# Design review: a minibinder against phenylalanyl-tRNA synthetase subunit beta

The target is taken from phenylalanyl-tRNA synthetase subunit beta of Bacteroidia.

Target sequence: MMDQEPNEVLNNLKGQITELISLYQKSKQEKESLIHEKLELMEKVEILKRERGELDHQYNTLKLAKTFAANSGDSQEAKVKINRIVREIDKCIALLNR

Starting binder sequence: DDDDDDDDDDDDDDEFLSSDDDEALLASFDRKLPRLRRISKRKKESGEANEKIVAILETLIEKLKDLKEILQELIAFEAANQ

Folding the sequences together gives this model.
Amino acid sequence: MMDQEPNEVLNNLKGQITELISLYQKSKQEKESLIHEKLELMEKVEILKRERGELDHQYNTLKLAKTFAANSGDSQEAKVKINRIVREIDKCIALLNR
Amino acid sequence: DDDDDDDDDDDDDDEFLSSDDDEALLASFDRKLPRLRRISKRKKESGEANEKIVAILETLIEKLKDLKEILQELIAFEAANQ
């Protein structure tokens, strides 16, 4: 009777310890999985931020080019105006090298 | 009595430029931008009353870089419309 009573207590405690270990390992695995997913999402966010920045730059450059072409009447006239500005810069370069 | 001021009409001959002229215009930026950067560096290193000139030169360099990008988009826009 006394041996069965101490053995029941020890077996019940062993079962509780085994369950605690299992729950701890499951929680640890879930934590590791969530950390991995978080890192993947952070990388994806950084890629998307870079792509958005590149697209924003392309949009603004295209918008300026269309505005410049519209103000000039067509793209060939815009290029002539650009060339005229470049020639005026040649005058500035000549003055600065004196 | 001031007929001497008709010089603006003589500059329109450039309108007959071919597609090779696009490459030449882009190449002129590639020649002038490094020259301006070297001039700006020399003026900055002299260290005197040129601080305002250096600031204007650096602003001009940035505006020219923007203008080159605009020219590249104009060329690409023409290619896309063929």
């Amino acid at each position: 009777m006394m041996d069965q009573e101490p053995n029941e207590v020890l077996n019940n405690l062993k079962g509780q310890i085994t369950e605690l270990i299992s729950l701890y390992q499951k929680s640890k695995q879930e934590k590791e999985s969530l950390i991995h997913e978080k890192l993947e999402l952070m990388e994806k966010v950084e890629i998307l931020k870079r792509e958005r920045g590149e697209l924003d730059h392309q949009y603004n450059t295209l918008k300026l080019a269309k505005t410049f072409a519209a103000n000039s009447g067509d793209s060939q006239e815009a290029k002539v105006k650009i060339n005229r500005i470049v020639r005026e810069i040649d005058k500035c370069i000549a003055l600065l090298n004196r | 009595d001031d007929d001497d001021d008709d010089d603006d009409d003589d500059d329109d001959d450039d309108e007959f430029l071919s597609s090779d002229d696009d490459e030449a215009l882009l190449a002129s930026f590639d020649r002038k931008l490094p020259r301006l950067r070297r001039i700006s560096k020399r003026k900055k290193e002299s260290g005197e009353a040129n601080e305002k000139i250096v600031a204007i030169l650096e602003t001009l360099i940035e505006k020219l870089k923007d203008l080159k990008e605009i020219l590249q988009e104009l060329i690409a826009f023409e290619a896309a419309n063929q």

Every structure and effect reported here comes from computational prediction, and none is measured.

## Trial 1: E to D at position 69

Against the target, the D69 form is predicted to perform on a par with the parent, meaning the best design so far, here the starting binder. The change shortens an acidic side chain in the binder's fourth helix and keeps its charge. Neither form can be placed reliably on the target, and E69 stays.

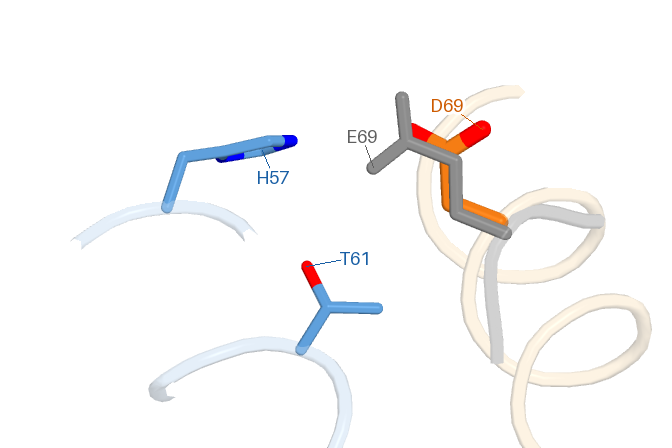
E to D at binder position 69, with the old side chain in gray, the new one in orange, and target H57 and T61 in blue. Here and below, any dashes link polar atoms that lie close in one sampled model; the text counts only contacts that most of the models share.

## Trial 2: D to Q at position 14 and I to S at position 39

The verdict on Q14 with S39 is reduced predicted binding. The binder loses a charge from its second helix and a hydrophobic side chain from its third. With no dependable placement before or after, contacts cannot explain the decline, and both changes are dropped.

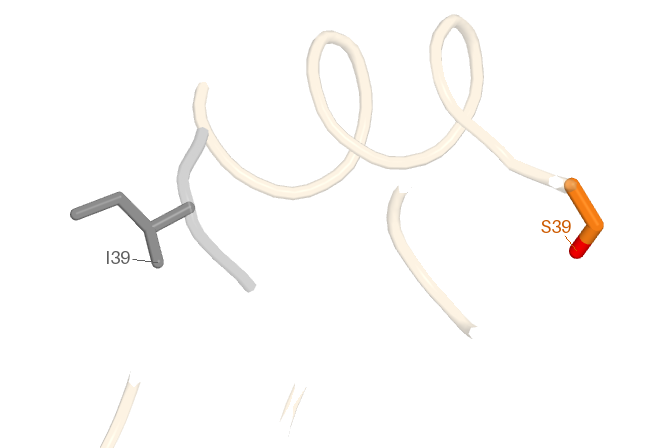
I to S at binder position 39, with the old binder overlaid on the new pose and no target residue near enough to draw.

## Trial 3: R to F at position 35

Compared with the parent, the F35 variant computes as equivalent. An aromatic ring replaces a positive charge in the third helix, but the binder still finds no well-defined position on the target. R35 remains.

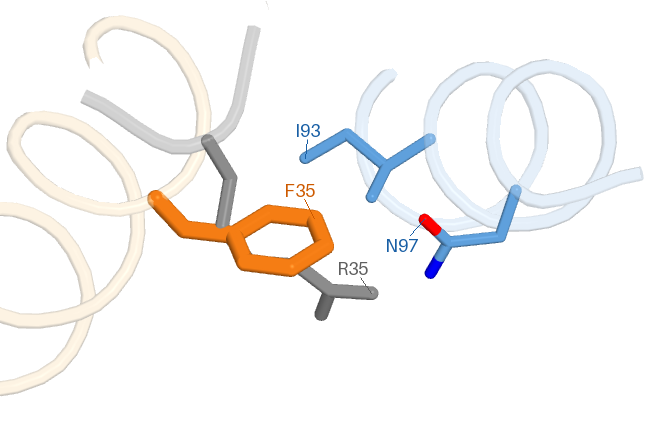
R to F at binder position 35, with target I93 and N97.

## Trial 4: S to T at position 28 and L to R at position 74

The form with T28 and R74 is predicted to perform worse than the parent. Threonine adds a branch close to the backbone of the third helix, and arginine puts a charge at a hydrophobic position in the fourth. Either could be responsible, and both complexes are too uncertain to show why. Neither change is kept.

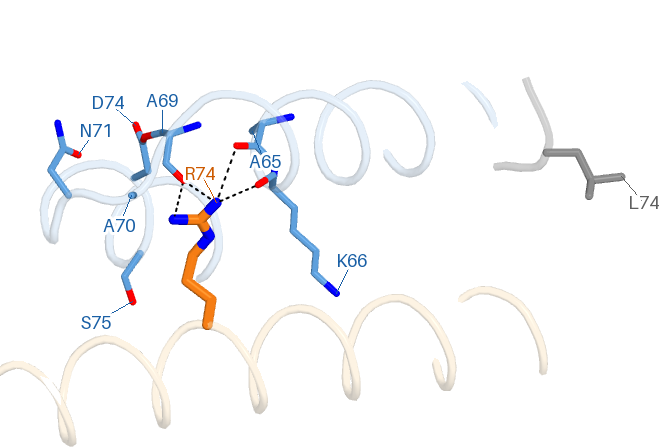
L to R at binder position 74, with the old binder overlaid on the new pose and target A65, K66, A69, A70, N71, D74 and S75 drawn.

## Trial 5: E to K at position 15 and I to V at position 39

The verdict on K15 with V39 is unchanged predicted binding. Reversing a charge in the second helix and trimming a methyl group in the third leaves the binder's placement unresolved. The parent stands.

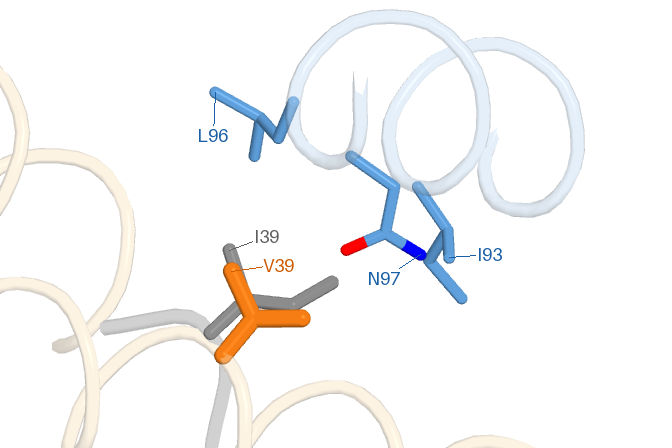
I to V at binder position 39, with target I93, L96 and N97.

## Trial 6: E to R at position 69

Set against the parent, R69 gives an equivalent prediction, so E69 stays. Glutamate, aspartate and arginine all fare alike here. None of these designs has a settled pose, however, so the ties say little about which charge a formed interface would prefer.

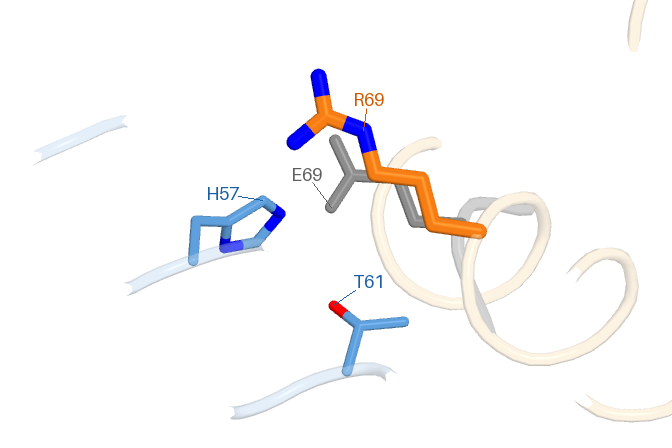
E to R at binder position 69, with target H57 and T61.

## Trial 7: F to W at position 29 and L to M at position 64

Against the target, the form with W29 and M64 is expected to do worse than the parent. Both positions stay hydrophobic, with a larger ring in the third helix and a more flexible chain in the fourth. Poorer packing between the binder's helices is conceivable, but there are no trustworthy contacts to interpret. Both changes are discarded.

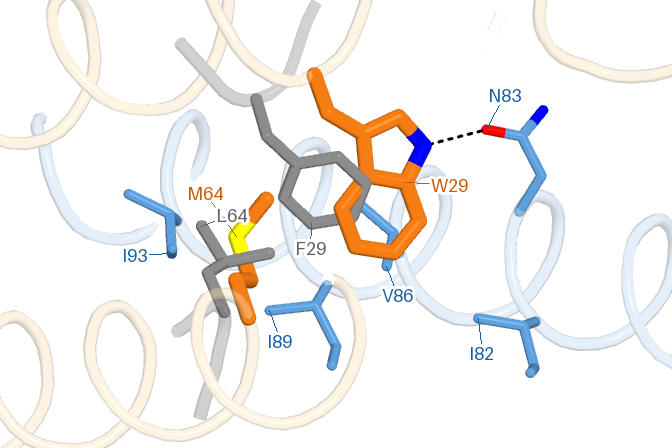
F to W at binder position 29 and L to M at position 64, with the old binder overlaid on the new pose and target I82, N83, V86, I89 and I93 drawn.

## Trial 8: E to N at position 73

The verdict on N73 is improved predicted binding. Where the parent has no reliable placement, this variant takes up a defined one, with N73 in its fourth helix resting against target L62. Asparagine is shorter than glutamate and uncharged, so it probably costs less to bring out of water beside a leucine. Removing a negative charge from a very acidic binder may also help. N73 is carried forward.

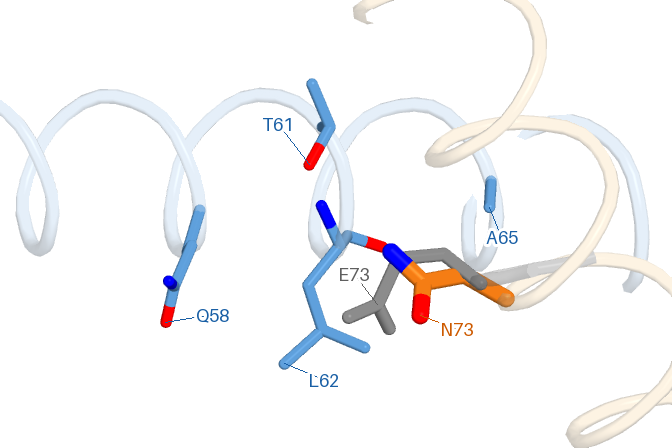
E to N at binder position 73, with target Q58, T61, L62 and A65.

## Trial 9: I to A at position 75

Relative to the parent, the A75 variant computes as far worse. Binder I75 makes no consistent contact with the target, yet cutting it back to a methyl group loses the defined pose altogether. Interface contacts do not explain this. One inference is that I75 supports the binder's own fold and holds the fourth helix in place. I75 is retained.

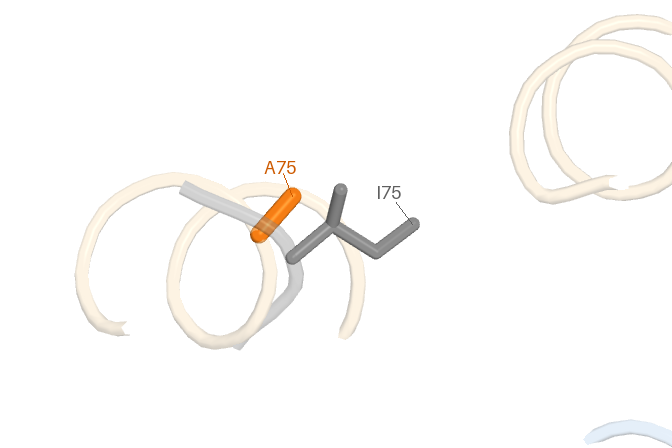
I to A at binder position 75, with no target residue near enough to draw.

## Trial 10: D to V at position 10, L to I at position 57, K to L at position 63 and L to W at position 71

The form with these four changes is predicted to perform better than the parent. Binder position 10, in a loop, has no lasting contact in either form, and I57 lies against target L96 as L57 does. The other two changes add contacts from the fourth helix. L63 meets target I89, where K63 has no steady partner, and W71 keeps the leucine's contact with target I82 while also reaching K79. Leucine suits a nonpolar neighbor, and a broad indole ring can cover both an isoleucine and the hydrocarbon stem of a lysine.

The pose also shifts. Binder L74 and E78 gain contact with target A78 and S75, respectively, while binder L25, F29 and K32 lose their respective contacts with target N83, I82 and V86. Fuller packing along the fourth helix is a plausible reason for the gain, though no single change can be credited. All four are kept.

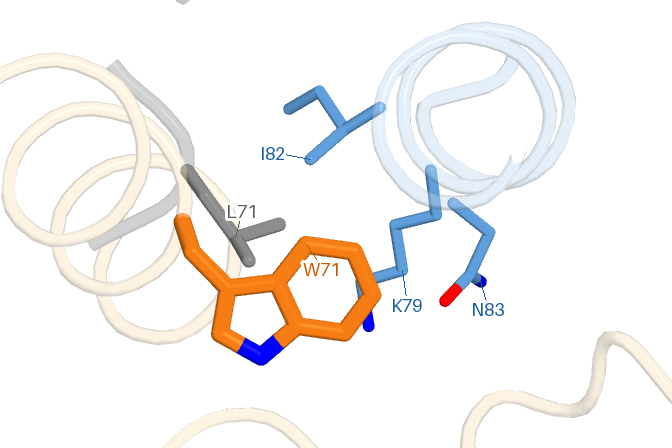
L to W at binder position 71, with target K79, I82 and N83.

## Trial 11: L to Y at position 25 and F to I at position 77

The verdict on Y25 with I77 is stronger predicted binding. In the third helix, L25 touches target V86, whereas Y25 lies against target N83 and forms a hydrogen bond with it, something a leucine side chain cannot do. In the fourth helix, F77 has no steady partner, whereas I77 fits against target L62, A65 and K66. That patch may suit a compact branched side chain better than a flat ring.

Binder N73 also gains a hydrogen bond to the backbone of target T61, and binder K32 loses contact with target I93. Either change or both may drive the improvement, and both enter the parent.

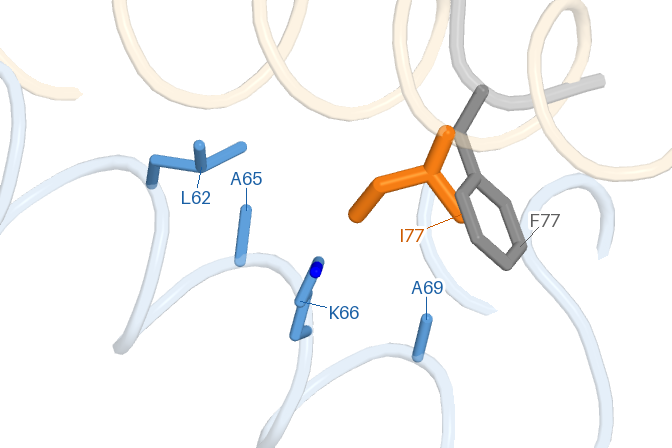
F to I at binder position 77, with target L62, A65, K66 and A69.

## Trial 12: Y to S at position 25, F to I at position 29, K to M at position 32 and I to M at position 39

Compared with the parent, this reworked third helix computes as equivalent. S25 only grazes target N83 and loses the tyrosine's hydrogen bond. M32 gives up the lysine's salt bridge to target D90 and instead spreads over V86, I89, D90 and I93. I29 keeps the contact with target V86, and M39 those with target L96 and N97.

Elsewhere, binder R35 pairs with target D90, binder W71 reaches target N83, and binder I57 leaves target L96. Gains and losses may cancel, so the tie does not show that each change is harmless alone. None is carried forward.

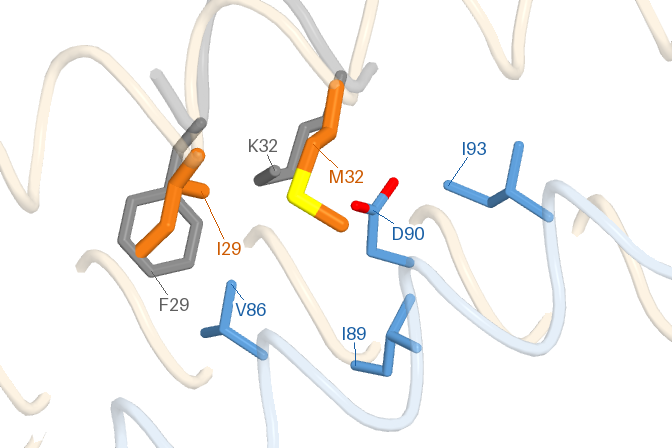
K to M at binder position 32 and F to I at position 29, with target V86, I89, D90 and I93.

## Trial 13: L to I at position 60

Against the target, the I60 form is predicted to match the parent. L60, in the fourth helix, sits against target I89 and C92, while isoleucine, branched nearer the backbone, only brushes those two and L96. Binder I70 gains contact with target F68, which may offset the looser fit. L60 stays.

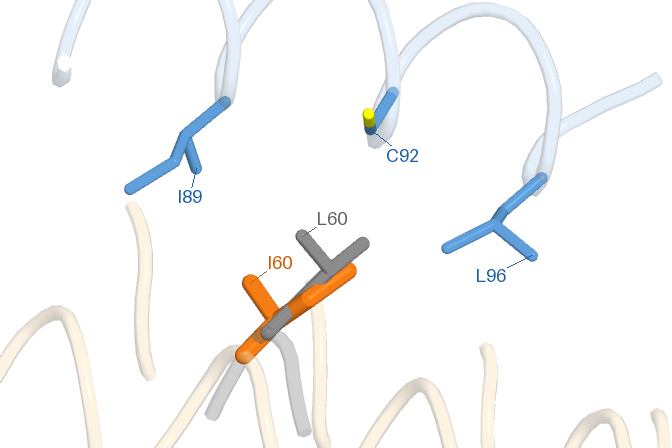
L to I at binder position 60, with target I89, C92 and L96.

## Trial 14: F to A at position 16

The verdict on A16 is unchanged predicted binding. F16, in the second helix, makes only glancing contact with target N83, and alanine has no steady contact at all. Binder K32 picks up target V86. The ring appears to add little to the interface, but removing it brings no advantage, and the parent keeps it.

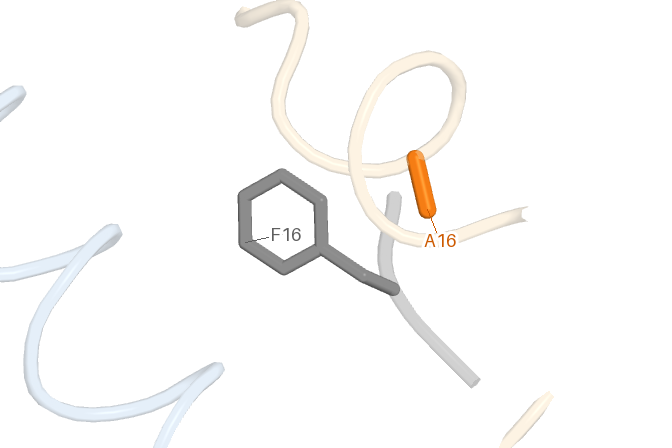
F to A at binder position 16, with the old binder overlaid on the new pose and no target residue near enough to draw.

## Trial 15: F to L at position 16

Set against the parent, L16 gives an equivalent prediction and is not adopted. Leucine also loses the faint contact with target N83. Small, aliphatic and aromatic side chains all fare alike, which suggests that position 16 is peripheral to the interface.

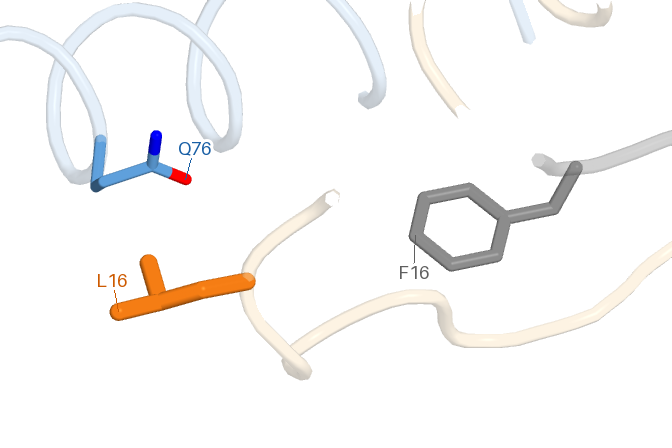
F to L at binder position 16, with the old binder overlaid on the new pose and target Q76 drawn.

## Trial 16: K to R at position 32

The R32 form is expected to perform on a par with the parent. Arginine preserves the salt bridge from the third helix to target D90 and adds contact with target V86. Either long, positive side chain seems able to serve the aspartate, and the extra packing brings no evident benefit. K32 remains.

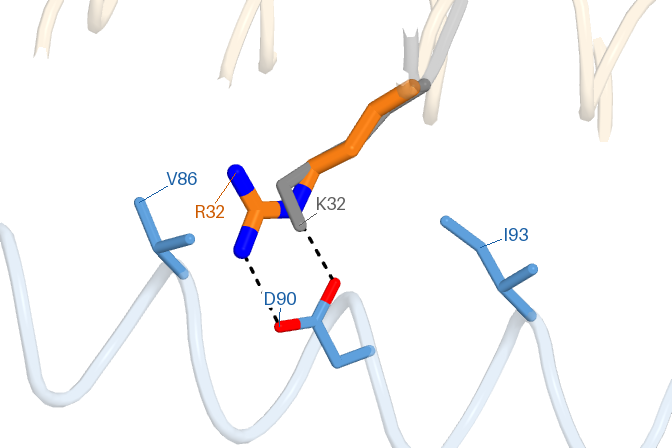
K to R at binder position 32, with target V86, D90 and I93.

## Trial 17: I to L at position 70

The verdict on L70 is improved predicted binding. I70, in the fourth helix, contacts target A65 and I82, and leucine keeps both while adding F68. Binder N73 gains contact with target A65 as binder L74 loses it.

The two side chains are the same size, so shape is the likely difference: leucine branches farther from the backbone and is generally more comfortable in a helix. Reaching target F68 may not be the whole explanation, since I70 does so in trial 13 without a net gain. L70 is kept.

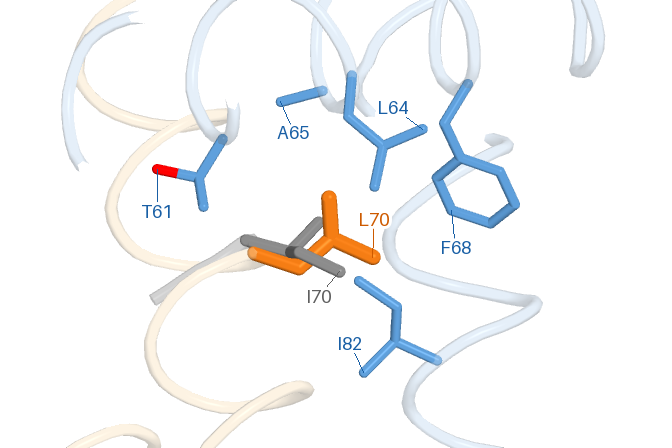
I to L at binder position 70, with target T61, L64, A65, F68 and I82.

## The resulting design

The best design comes from trial 17 and carries V10, Y25, I57, L63, L70, W71, N73 and I77. It is predicted to bind far better than the starting binder, with a confidently modelled interface.

Final binder sequence: DDDDDDDDDVDDDDEFLSSDDDEAYLASFDRKLPRLRRISKRKKESGEANEKIVAIIETLIELLKDLKELWQNLIAIEAANQ

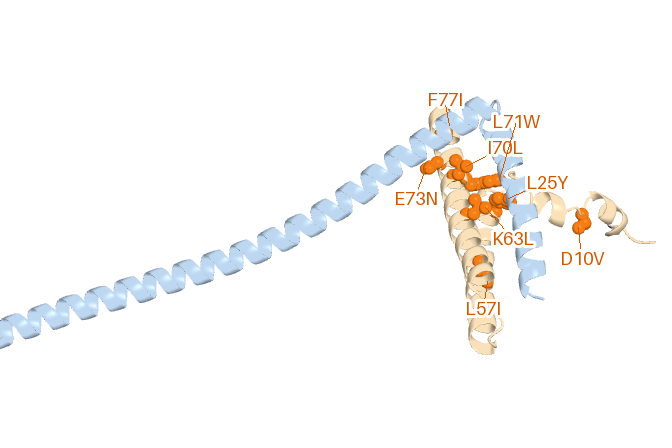
The whole final complex, with the target in pale blue, the binder in pale orange and the side chains that differ from the start as orange spheres.

## What this target wants from a binder

The predictions favor a continuous hydrophobic face along target I82, I85, V86, I89, C92, I93 and L96. The binder supplies it with F29, L36 and I39 from the third helix and I57, L60, L63, L64, L67 and W71 from the fourth. Binder L70 links target I82 to A65 and F68, binder I77 covers target L62, A65 and K66, and binder L74 lies against target S75, A78 and K79. Most of these binder side chains are medium-sized and aliphatic, with aromatic rings at 29 and 71.

Around that face, the predictions favor matched polar partners. Binder E69 forms hydrogen bonds with target H57 and T61, and binder N73 with target T61. Binder Y25 bonds to target N83, and binder R42 and K43 to target N97 and the L96 backbone, respectively. Acidic D22 and E78 on the binder pair with target K79, while lysine or arginine at binder position 32 pairs with target D90.

The clearest preferences, each isolated by a single change, are asparagine over glutamate at 73, leucine over isoleucine at 70, and isoleucine over alanine at 75. Support for Y25, L63, W71 and I77 comes only from combined changes, and position 16 appears tolerant. The predictions disfavor the pairs Q14 with S39, T28 with R74, and W29 with M64, though these are tested only in a binder without a settled pose. They argue most strongly against cutting I75 back to alanine, even though that residue has no steady contact with the target.